The target is a bacterial polymerase nucleotidyl transferase domain-containing protein.

Target sequence: MTPELARYLEEALGRLRAALDLEAIYLFGSHARGTADRRSDLDLLVVARTPLPPLERIGLVLELLQDAPLPVEAIVLTPEEFQERRDLPFLQGVLREAKPIYERGKAPT

Starting antibody Fv, numbered sequentially along each chain: VH: QVQLVQSGAEVKKPGASVKVSCKAFGYTFTDDAMHWVRQAPGQGLEWVGWIRWEDGKTNYAQKFQGRVTMTRDTSISTAYMELSRLRSDDTAVYYCARPDDDNPYVFIWGQGTMVTVSS VL: DIQMTQSPSSVSASVGDRVTIACRASESVIFAVNWYQQRPGKAPQLLIYAASNLHSGVPSRFSGSGSGTDFTLTINSLQPEDFATYYCQQDFSLPVTFGGGTKLEIK

Computed backbone of the complex, before any changes:
């Protein structure tokens, strides 16, 4: 991950924490694997407590990150949805490669 | 390479129960779930539910809630699916499936267990 | 529940043809769609995972595309061994759901 992207993600975290009751944020996909190229999307899994419907959650995150230097793909789940779905192959795959950007109550890595 | 080997075919009468086993070889059960999927003759695939290996937590499709029980025995690397109050429309091949160790996006599947429910 | 609507239900095609199978989700599944091949009497075998990723050992004539609600499986240059039924499947949310299947018959 480039220093420029890392700085952007720190700013993005600040915006997301201000707008959402965050539990965690993970980077996944090619940027997490270290295989990203110039055309790779920034793939984020956001776990947040929210009353919003699923499409409105995604819209909020994408709006907050509309100045990203790369196209953003976002998955936004409540903690309950995350715990229920994490045993599905899709999230098992995502989590196997994921790098935590933020986890509530844990030091940054 | 993980392999899933299921118990043999069963013939049951309506109202009975069936318990299908699925034994895993070449795998350490940690944070994965065993899924169960069925296929009636000439029909498509239908998810029944899953059991988490680590803690035995389950999630069942609404259609089966109250009739299915999934368990696992970590000492013999085996998962079980029991379906009770069988009906003729429960006749199907029952598959176990789980995420692959190397690529968890991918299910690996057992060979299937035919359960026939007939009067 | 997220319904997966697959079309066509069957197709007849000749060796060398290009075949496209469509799958539509009733709600967005982002890219959590898998494609399976099932031969008679066998368990399903994965072709494509996460919408577009070719599973190890699957011939390059198979490809997948789509995101959100609309997904396709394409077989370029159909071979005799491709006779089978094909299923799409979403695993974004519970319950896991499958398309109704597409039976591919080789002329």
């Amino acid at each position: 991950m480039t220093p420029e992207l890392a700085r952007y993600l720190e700013e993005a975290l600040g915006r997301l924490r201000a707008a959402l009751d965050l539990e965690a944020i993970y980077l996944f996909g090619s940027h997490a694997r270290g295989t990203a190229d110039r055309r790779s999307d920034l793939d984020l899994l956001v776990v947040a407590r929210t009353p919003l419907p699923p499409l409105e959650r995604i819209g909020l995150v994408l709006e907050l990150l509309q100045d990203a230097p790369l196209p953003v793909e976002a998955i936004v789940l409540t903690p309950e949805e995350f715990q229920e779905r994490r045993d599905l192959p899709f999230l098992q795959g995502v989590l196997r490669e994921a790098k935590p950007i933020y986890e509530r109550g844990k030091a940054p890595t | 390479q993980v392999q899933l080997v299921q118990s043999g075919a069963e013939v049951k009468k309506p109202g009975a129960s069936v318990k299908v086993s699925c034994k895993a070889f070449g795998y350490t059960f940690t944070d994965d779930a065993m899924h169960w999927v069925r296929q009636a003759p000439g029909q498509g695939l239908e998810w029944v539910g899953w059991i988490r290996w680590e803690d035995g937590k389950t999630n069942y499709a609404q259609k089966f809630q109250g009739r299915v029980t999934m368990t696992r025995d970590t000492s013999i690397s085996t998962a079980y699916m029991e379906l009770s109050r069988l009906r003729s429309d429960d006749t199907a091949v029952y598959y176990c499936a789980r995420p692959d160790d190397d690529n968890p996006y991918v299910f690996i599947w057992g060979q299937g267990t035919m359960v026939t429910v007939s009067s | 529940d997220i319904q997966m609507t697959q079309s066509p239900s069957s197709v007849s095609a000749s060796v060398g043809d290009r075949v496209t199978i469509a799958c539509r989700a009733s709600e967005s599944v982002i890219f959590a769609v898998n494609w399976y091949q099932q031969r008679p009497g066998k368990a399903p075998q994965l072709l494509i995972y996460a919408a577009s990723n070719l599973h190890s050992g699957v011939p390059s004539r198979f490809s997948g595309s789509g995101s959100g609600t609309d997904f396709t499986l394409t077989i370029n240059s159909l071979q005799p061994e491709d006779f089978a039924t094909y299923y799409c499947q979403q695993d974004f949310s519970l319950p896991v759901t499958f398309g109704g299947g597409t039976k591919l018959e080789i002329k």

Every structure and binding effect described here is a computer prediction, not a measurement.

Does light-chain F31Y reduce how well the binder is predicted to hold onto the target? No, the hold is about the same, so the starting design remains the current lead. Phenylalanine and tyrosine both rest against the target's F28 and F90, which suggests that their shared ring does the work and the added hydroxyl matters little.

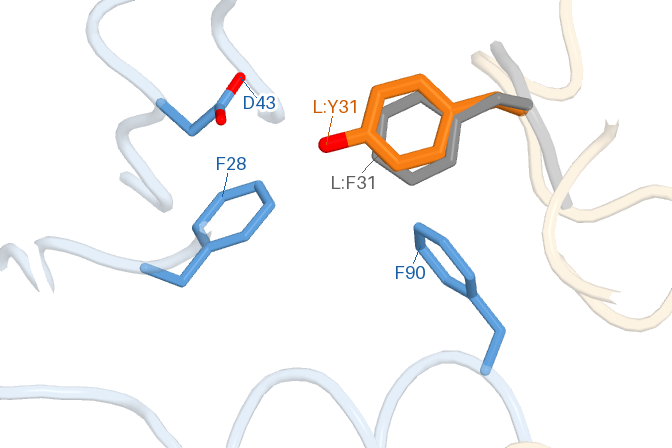
Light-chain F31Y is shown with the old side chain in gray, the new one in orange, and target F28, D43 and F90 in blue. In every panel, a dashed line is a polar contact in that particular model; the discussion ignores those that don't recur across predictions.

What is your verdict on light-chain A32S with light-chain D91A: a help, a hindrance, or neither? A large predicted hindrance. In the current lead, both residues touch target F90, and D91 also meets target P89 and hydrogen-bonds to the F90 backbone. The variant cannot be placed reliably on the target, and this step does not separate the two changes.

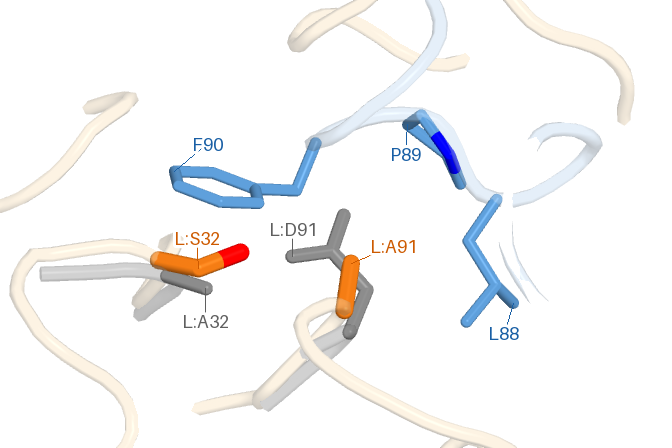
Light-chain A32S and D91A are overlaid on the earlier design's pose beside target L88, P89 and F90.

What consequence do heavy-chain H35Y and light-chain V96Y have together? Predicted binding becomes far weaker. Heavy-chain H35 only grazes target D87, L88 and P89, while light-chain V96 just reaches L88. Light contact need not mean spare room, and two tyrosines may crowd this spot, though there is no dependable model of the variant to confirm it.

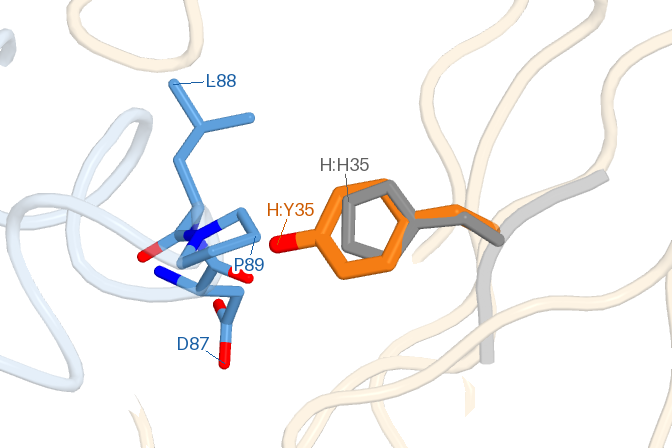
Heavy-chain H35Y is overlaid on the earlier design's pose near target D87, L88 and P89.

Is the heavy-chain W53F variant predicted to be the better binder? No, it is comparable, and the change is not kept. Neither ring makes a lasting contact with the target from this CDR-H2 position, which probably explains the tolerance. Elsewhere, heavy-chain P99 comes to rest on target P89, with no evident benefit.

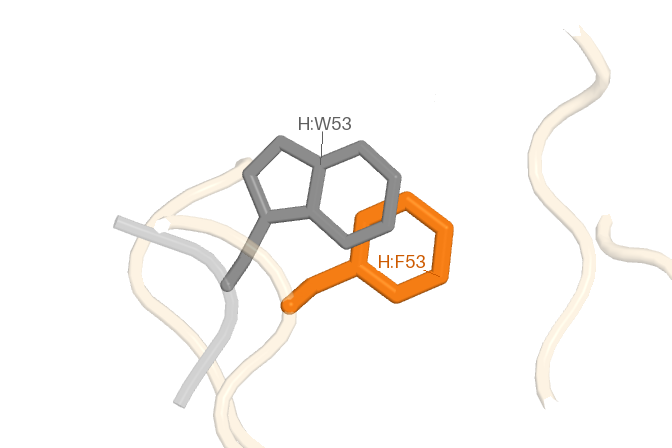
Heavy-chain W53F is shown with no target residue near enough to draw.

A quick check on light-chain F31Y with light-chain D91A: gain, loss, or wash? A large predicted loss, with no trustworthy bound arrangement. Since F31Y alone is neutral, suspicion falls on D91A. Alanine lacks the carboxylate that can accept a hydrogen bond from the target's F90 backbone, and it offers less surface to target P89 and F90.

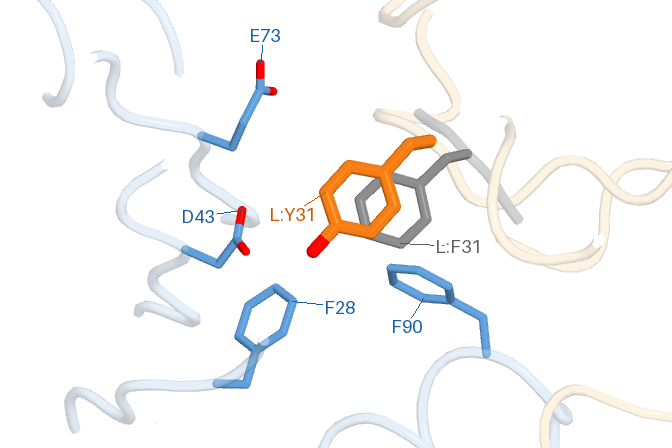
Light-chain F31Y appears with target F28, D43, E73 and F90.

Do light-chain I30L and V96W loosen the predicted hold on the target? Yes, greatly. In the current lead, I30 lies against target I75 and V96 skims target L88; the variant's contacts are uncertain. Both steps that put a large ring at light-chain 96 fare badly, hinting at limited space, but each includes another change.

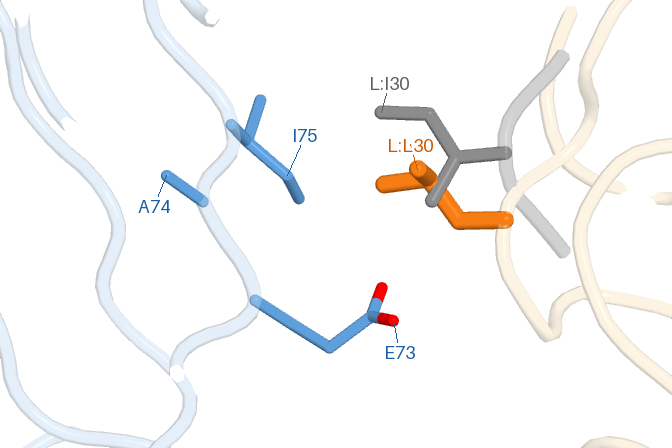
Light-chain I30L is drawn beside target E73, A74 and I75.

Would you call heavy-chain R52Y with heavy-chain P104Q a help, a hindrance, or neither? A major hindrance to predicted binding. The pair removes the salt bridge from R52 to target D87 and replaces a proline that nestles against target Q92, G93 and R96. Lost charge pairing or a floppier CDR-H3 could be responsible, but the variant yields no convincing complex to inspect.

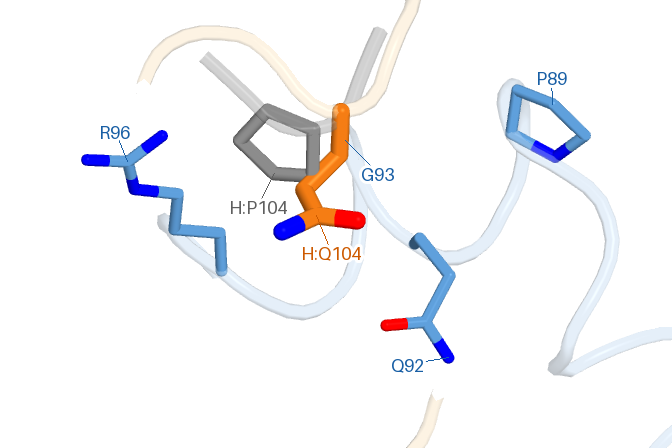
Heavy-chain P104Q is shown with target P89, Q92, G93 and R96.

What does heavy-chain A33G do to binding? Essentially nothing in the prediction, so the current lead stays. The alanine only brushes target D87, and glycine keeps no regular contact at all. The methyl group appears to contribute little in this design.

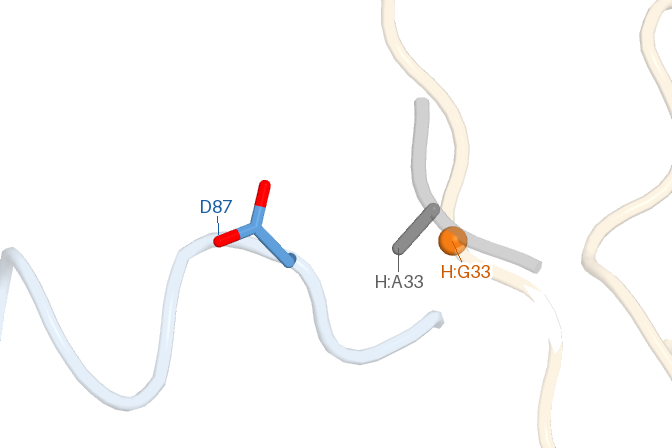
Heavy-chain A33G appears beside target D87.

Is light-chain S93L expected to make a better binder? No, a worse one. The serine in CDR-L3 sits against target R85, whereas the leucine variant has no reliable placement. A larger, greasy side chain may suit that charged neighbor less well than a small polar one.

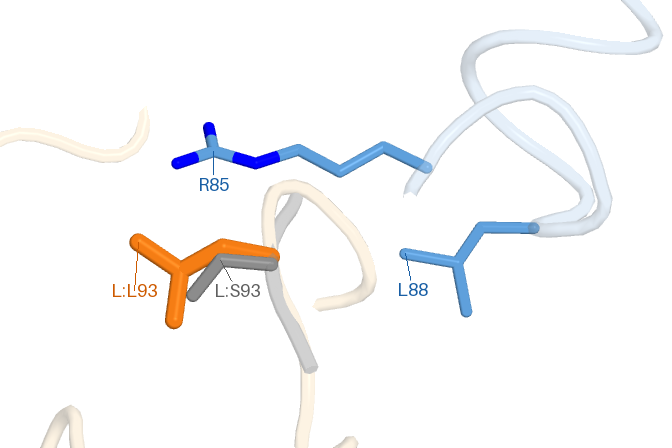
Light-chain S93L is drawn with target R85 and L88.

Is heavy-chain D32H a gain, a loss, or a wash? A large predicted gain, and this variant becomes the current lead. The CDR-H1 aspartate forms a salt bridge with target R96, while histidine hydrogen-bonds to target Q92 instead. Heavy-chain P99 also settles against target P89. A salt bridge is not automatically the best option: histidine may fit better here, or pay less for shedding its surrounding water.

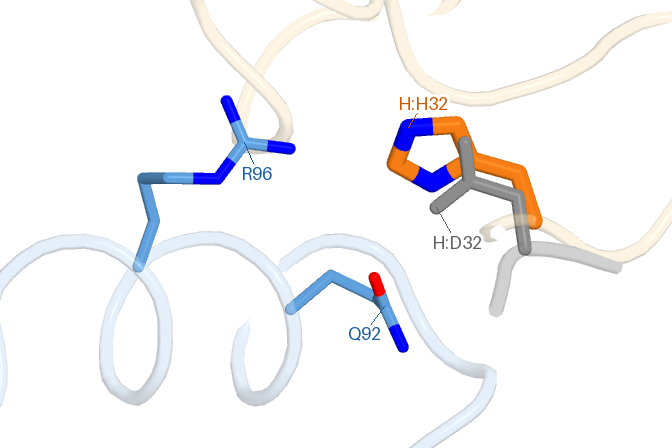
Heavy-chain D32H is shown with target Q92 and R96.

Does pairing heavy-chain R52Y with light-chain F31E weaken the modelled grip? Yes, it does. Tyrosine still touches target D87 but cannot pair with its charge. Glutamate scarcely reaches target F90, where phenylalanine lies against both F28 and F90, and a charge seems ill suited to that aromatic patch. Heavy-chain H32 and H35 also lose their respective hydrogen bonds to target Q92 and the D87 backbone, and heavy-chain P99 leaves target P89.

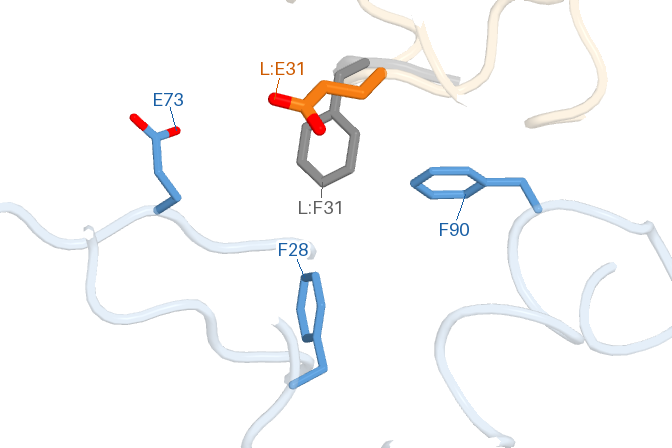
Light-chain F31E appears with target F28, E73 and F90.

How would you judge heavy-chain P99I: a help, a hindrance, or neither? A predicted help, and it joins D32H in the current lead. Proline touches only target P89, whereas isoleucine reaches L88, P89 and Q92, so its branched side chain probably fills the space better.

Other contacts shift too. Light-chain I30 and S93 pick up contacts with target F90 and R85, respectively, and heavy-chain H32 now rests on target Q92 without a hydrogen bond. Heavy-chain Y105 loses target V94, and light-chain D91 loses its hydrogen bond to the F90 backbone.

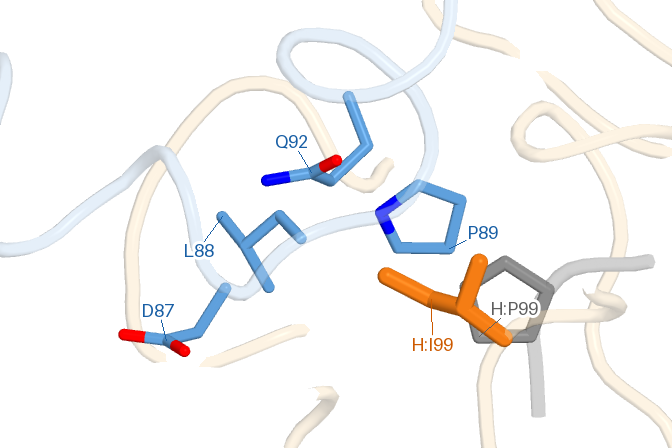
Heavy-chain P99I is drawn among target D87, L88, P89 and Q92.

What follows from combining heavy-chain F107Y with light-chain D91W? Computed binding becomes much weaker. The new tyrosine keeps target P89, the tryptophan keeps P89 and F90, and heavy-chain Y105 even gains P89. However, heavy-chain H32 parts from target Q92, and heavy-chain A33 and H35 lose their hold on target D87. The added bulk may push CDR-H1 away, though neither change can be blamed alone.

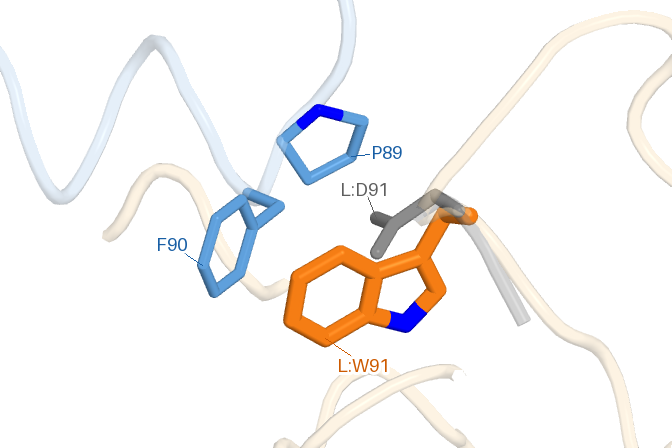
Light-chain D91W is shown against target P89 and F90.

Is the variant with heavy-chain A33L and light-chain I30L predicted to bind better? No, far worse, and its position on the target is uncertain. In the current lead, the alanine fits against target D87 and the isoleucine against target I75 and F90. Leucine could be too large at the first site or poorly shaped for the second; I30L is never tested alone.

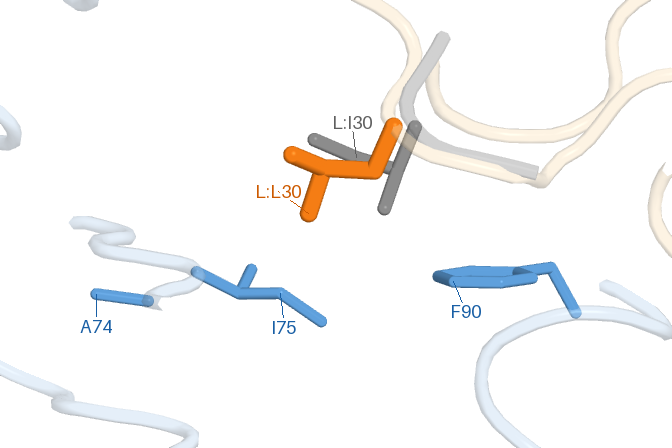
Light-chain I30L appears beside target A74, I75 and F90.

Gain, loss, or wash for heavy-chain R52Y with light-chain F31I? A predicted loss. Arginine provides a salt bridge to target D87 and a hydrogen bond to the target's Q83 backbone, while tyrosine touches and hydrogen-bonds to D87 only. Isoleucine keeps target F90 but misses F28. Heavy-chain A33 and H35 also lose their D87 contacts, and heavy-chain I99 loses target L88. Every variant with R52Y falls behind, suggesting that the charge matters, although a second change is always present.

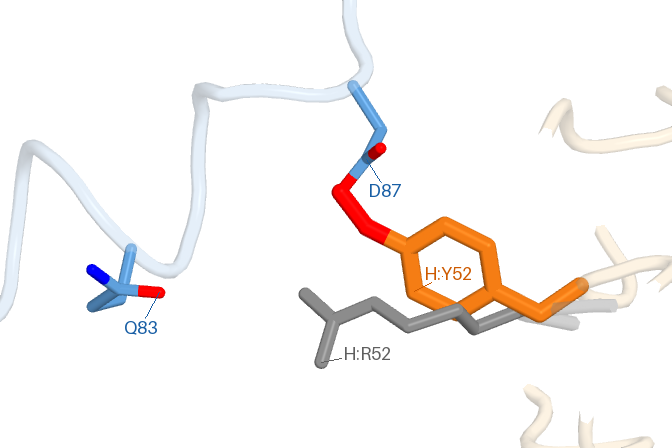
Heavy-chain R52Y is drawn with target Q83 and D87.

Do heavy-chain D101N and Y105W reduce the predicted hold? No, the hold becomes firmer, and both enter the current lead. Asparagine keeps the backbone hydrogen bond that aspartate makes with target R96. Tryptophan retains tyrosine's contacts with target F90 and G93 and extends to V94, while heavy-chain W50 loses touch with target D87. Broader hydrophobic coverage is a plausible explanation, but removing the aspartate's charge may also contribute.

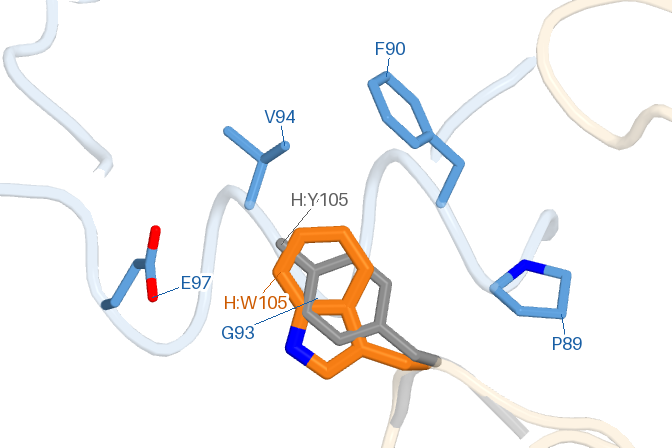
Heavy-chain Y105W is shown with target P89, F90, G93, V94 and E97.

What is your verdict on light-chain D91A by itself: a help, a hindrance, or neither? A large predicted hindrance, so it is not kept. Aspartate touches target P89 and F90, but alanine reaches only P89. The current lead already lacks the hydrogen bond from D91 to the F90 backbone, so losing that bond cannot readily explain the result. Since the tryptophan variant keeps both contacts and also fares badly, aspartate's particular size and polarity may be what counts.

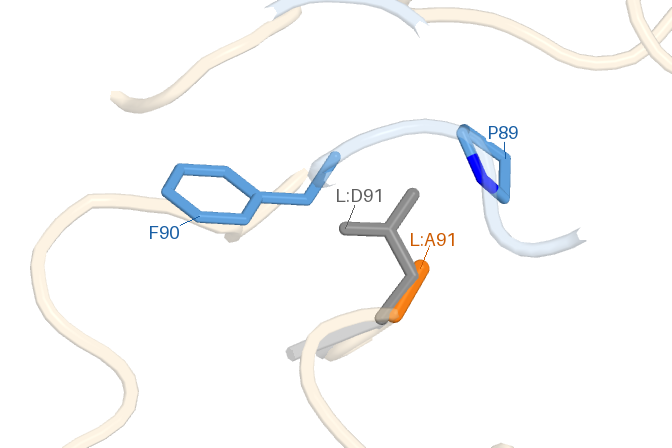
Light-chain D91A appears beside target P89 and F90.

The best design overall carries heavy-chain D32H, P99I, D101N and Y105W, with the light chain unchanged. It is predicted to bind far better than the start, and its interface is modelled with confidence.

Final sequence: VH: QVQLVQSGAEVKKPGASVKVSCKAFGYTFTDHAMHWVRQAPGQGLEWVGWIRWEDGKTNYAQKFQGRVTMTRDTSISTAYMELSRLRSDDTAVYYCARIDNDNPWVFIWGQGTMVTVSS VL: DIQMTQSPSSVSASVGDRVTIACRASESVIFAVNWYQQRPGKAPQLLIYAASNLHSGVPSRFSGSGSGTDFTLTINSLQPEDFATYYCQQDFSLPVTFGGGTKLEIK

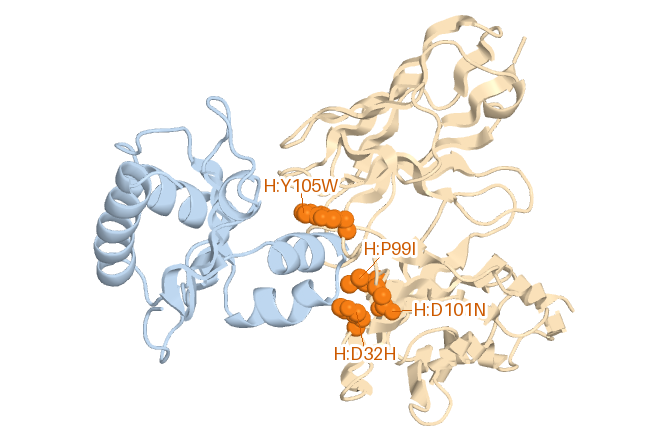
The whole final complex shows the target in pale blue, the binder in pale orange, and the side chains that differ from the start as orange spheres.

So what does this target want from a binder? The predictions favor close, mostly hydrophobic coverage of target L88, P89 and F90 and the helix continuing through R96. On the heavy chain, that means branched I99, compact P104 and aromatic W105 and F107. On the light chain, hydrophobic I30, F31 and F92 surround target F90 and extend to F28 and I75, alongside small A32 and the short, polar D91.

Around this core, the predictions favor histidine over aspartate at heavy-chain 32, facing target Q92. The best design also meets target D87 with positively charged heavy-chain R52 and hydrogen-bonding H35, while heavy-chain N59 and N101 hydrogen-bond to target E84 and R96, respectively.

The clearest changes to avoid are light-chain D91A and S93L, each unfavorable alone. Paired changes give more tentative warnings against extra bulk at heavy-chain 33 and 35 or light-chain 91 and 96, against replacing heavy-chain R52 or P104 or light-chain I30, and against removing the ring at light-chain 31.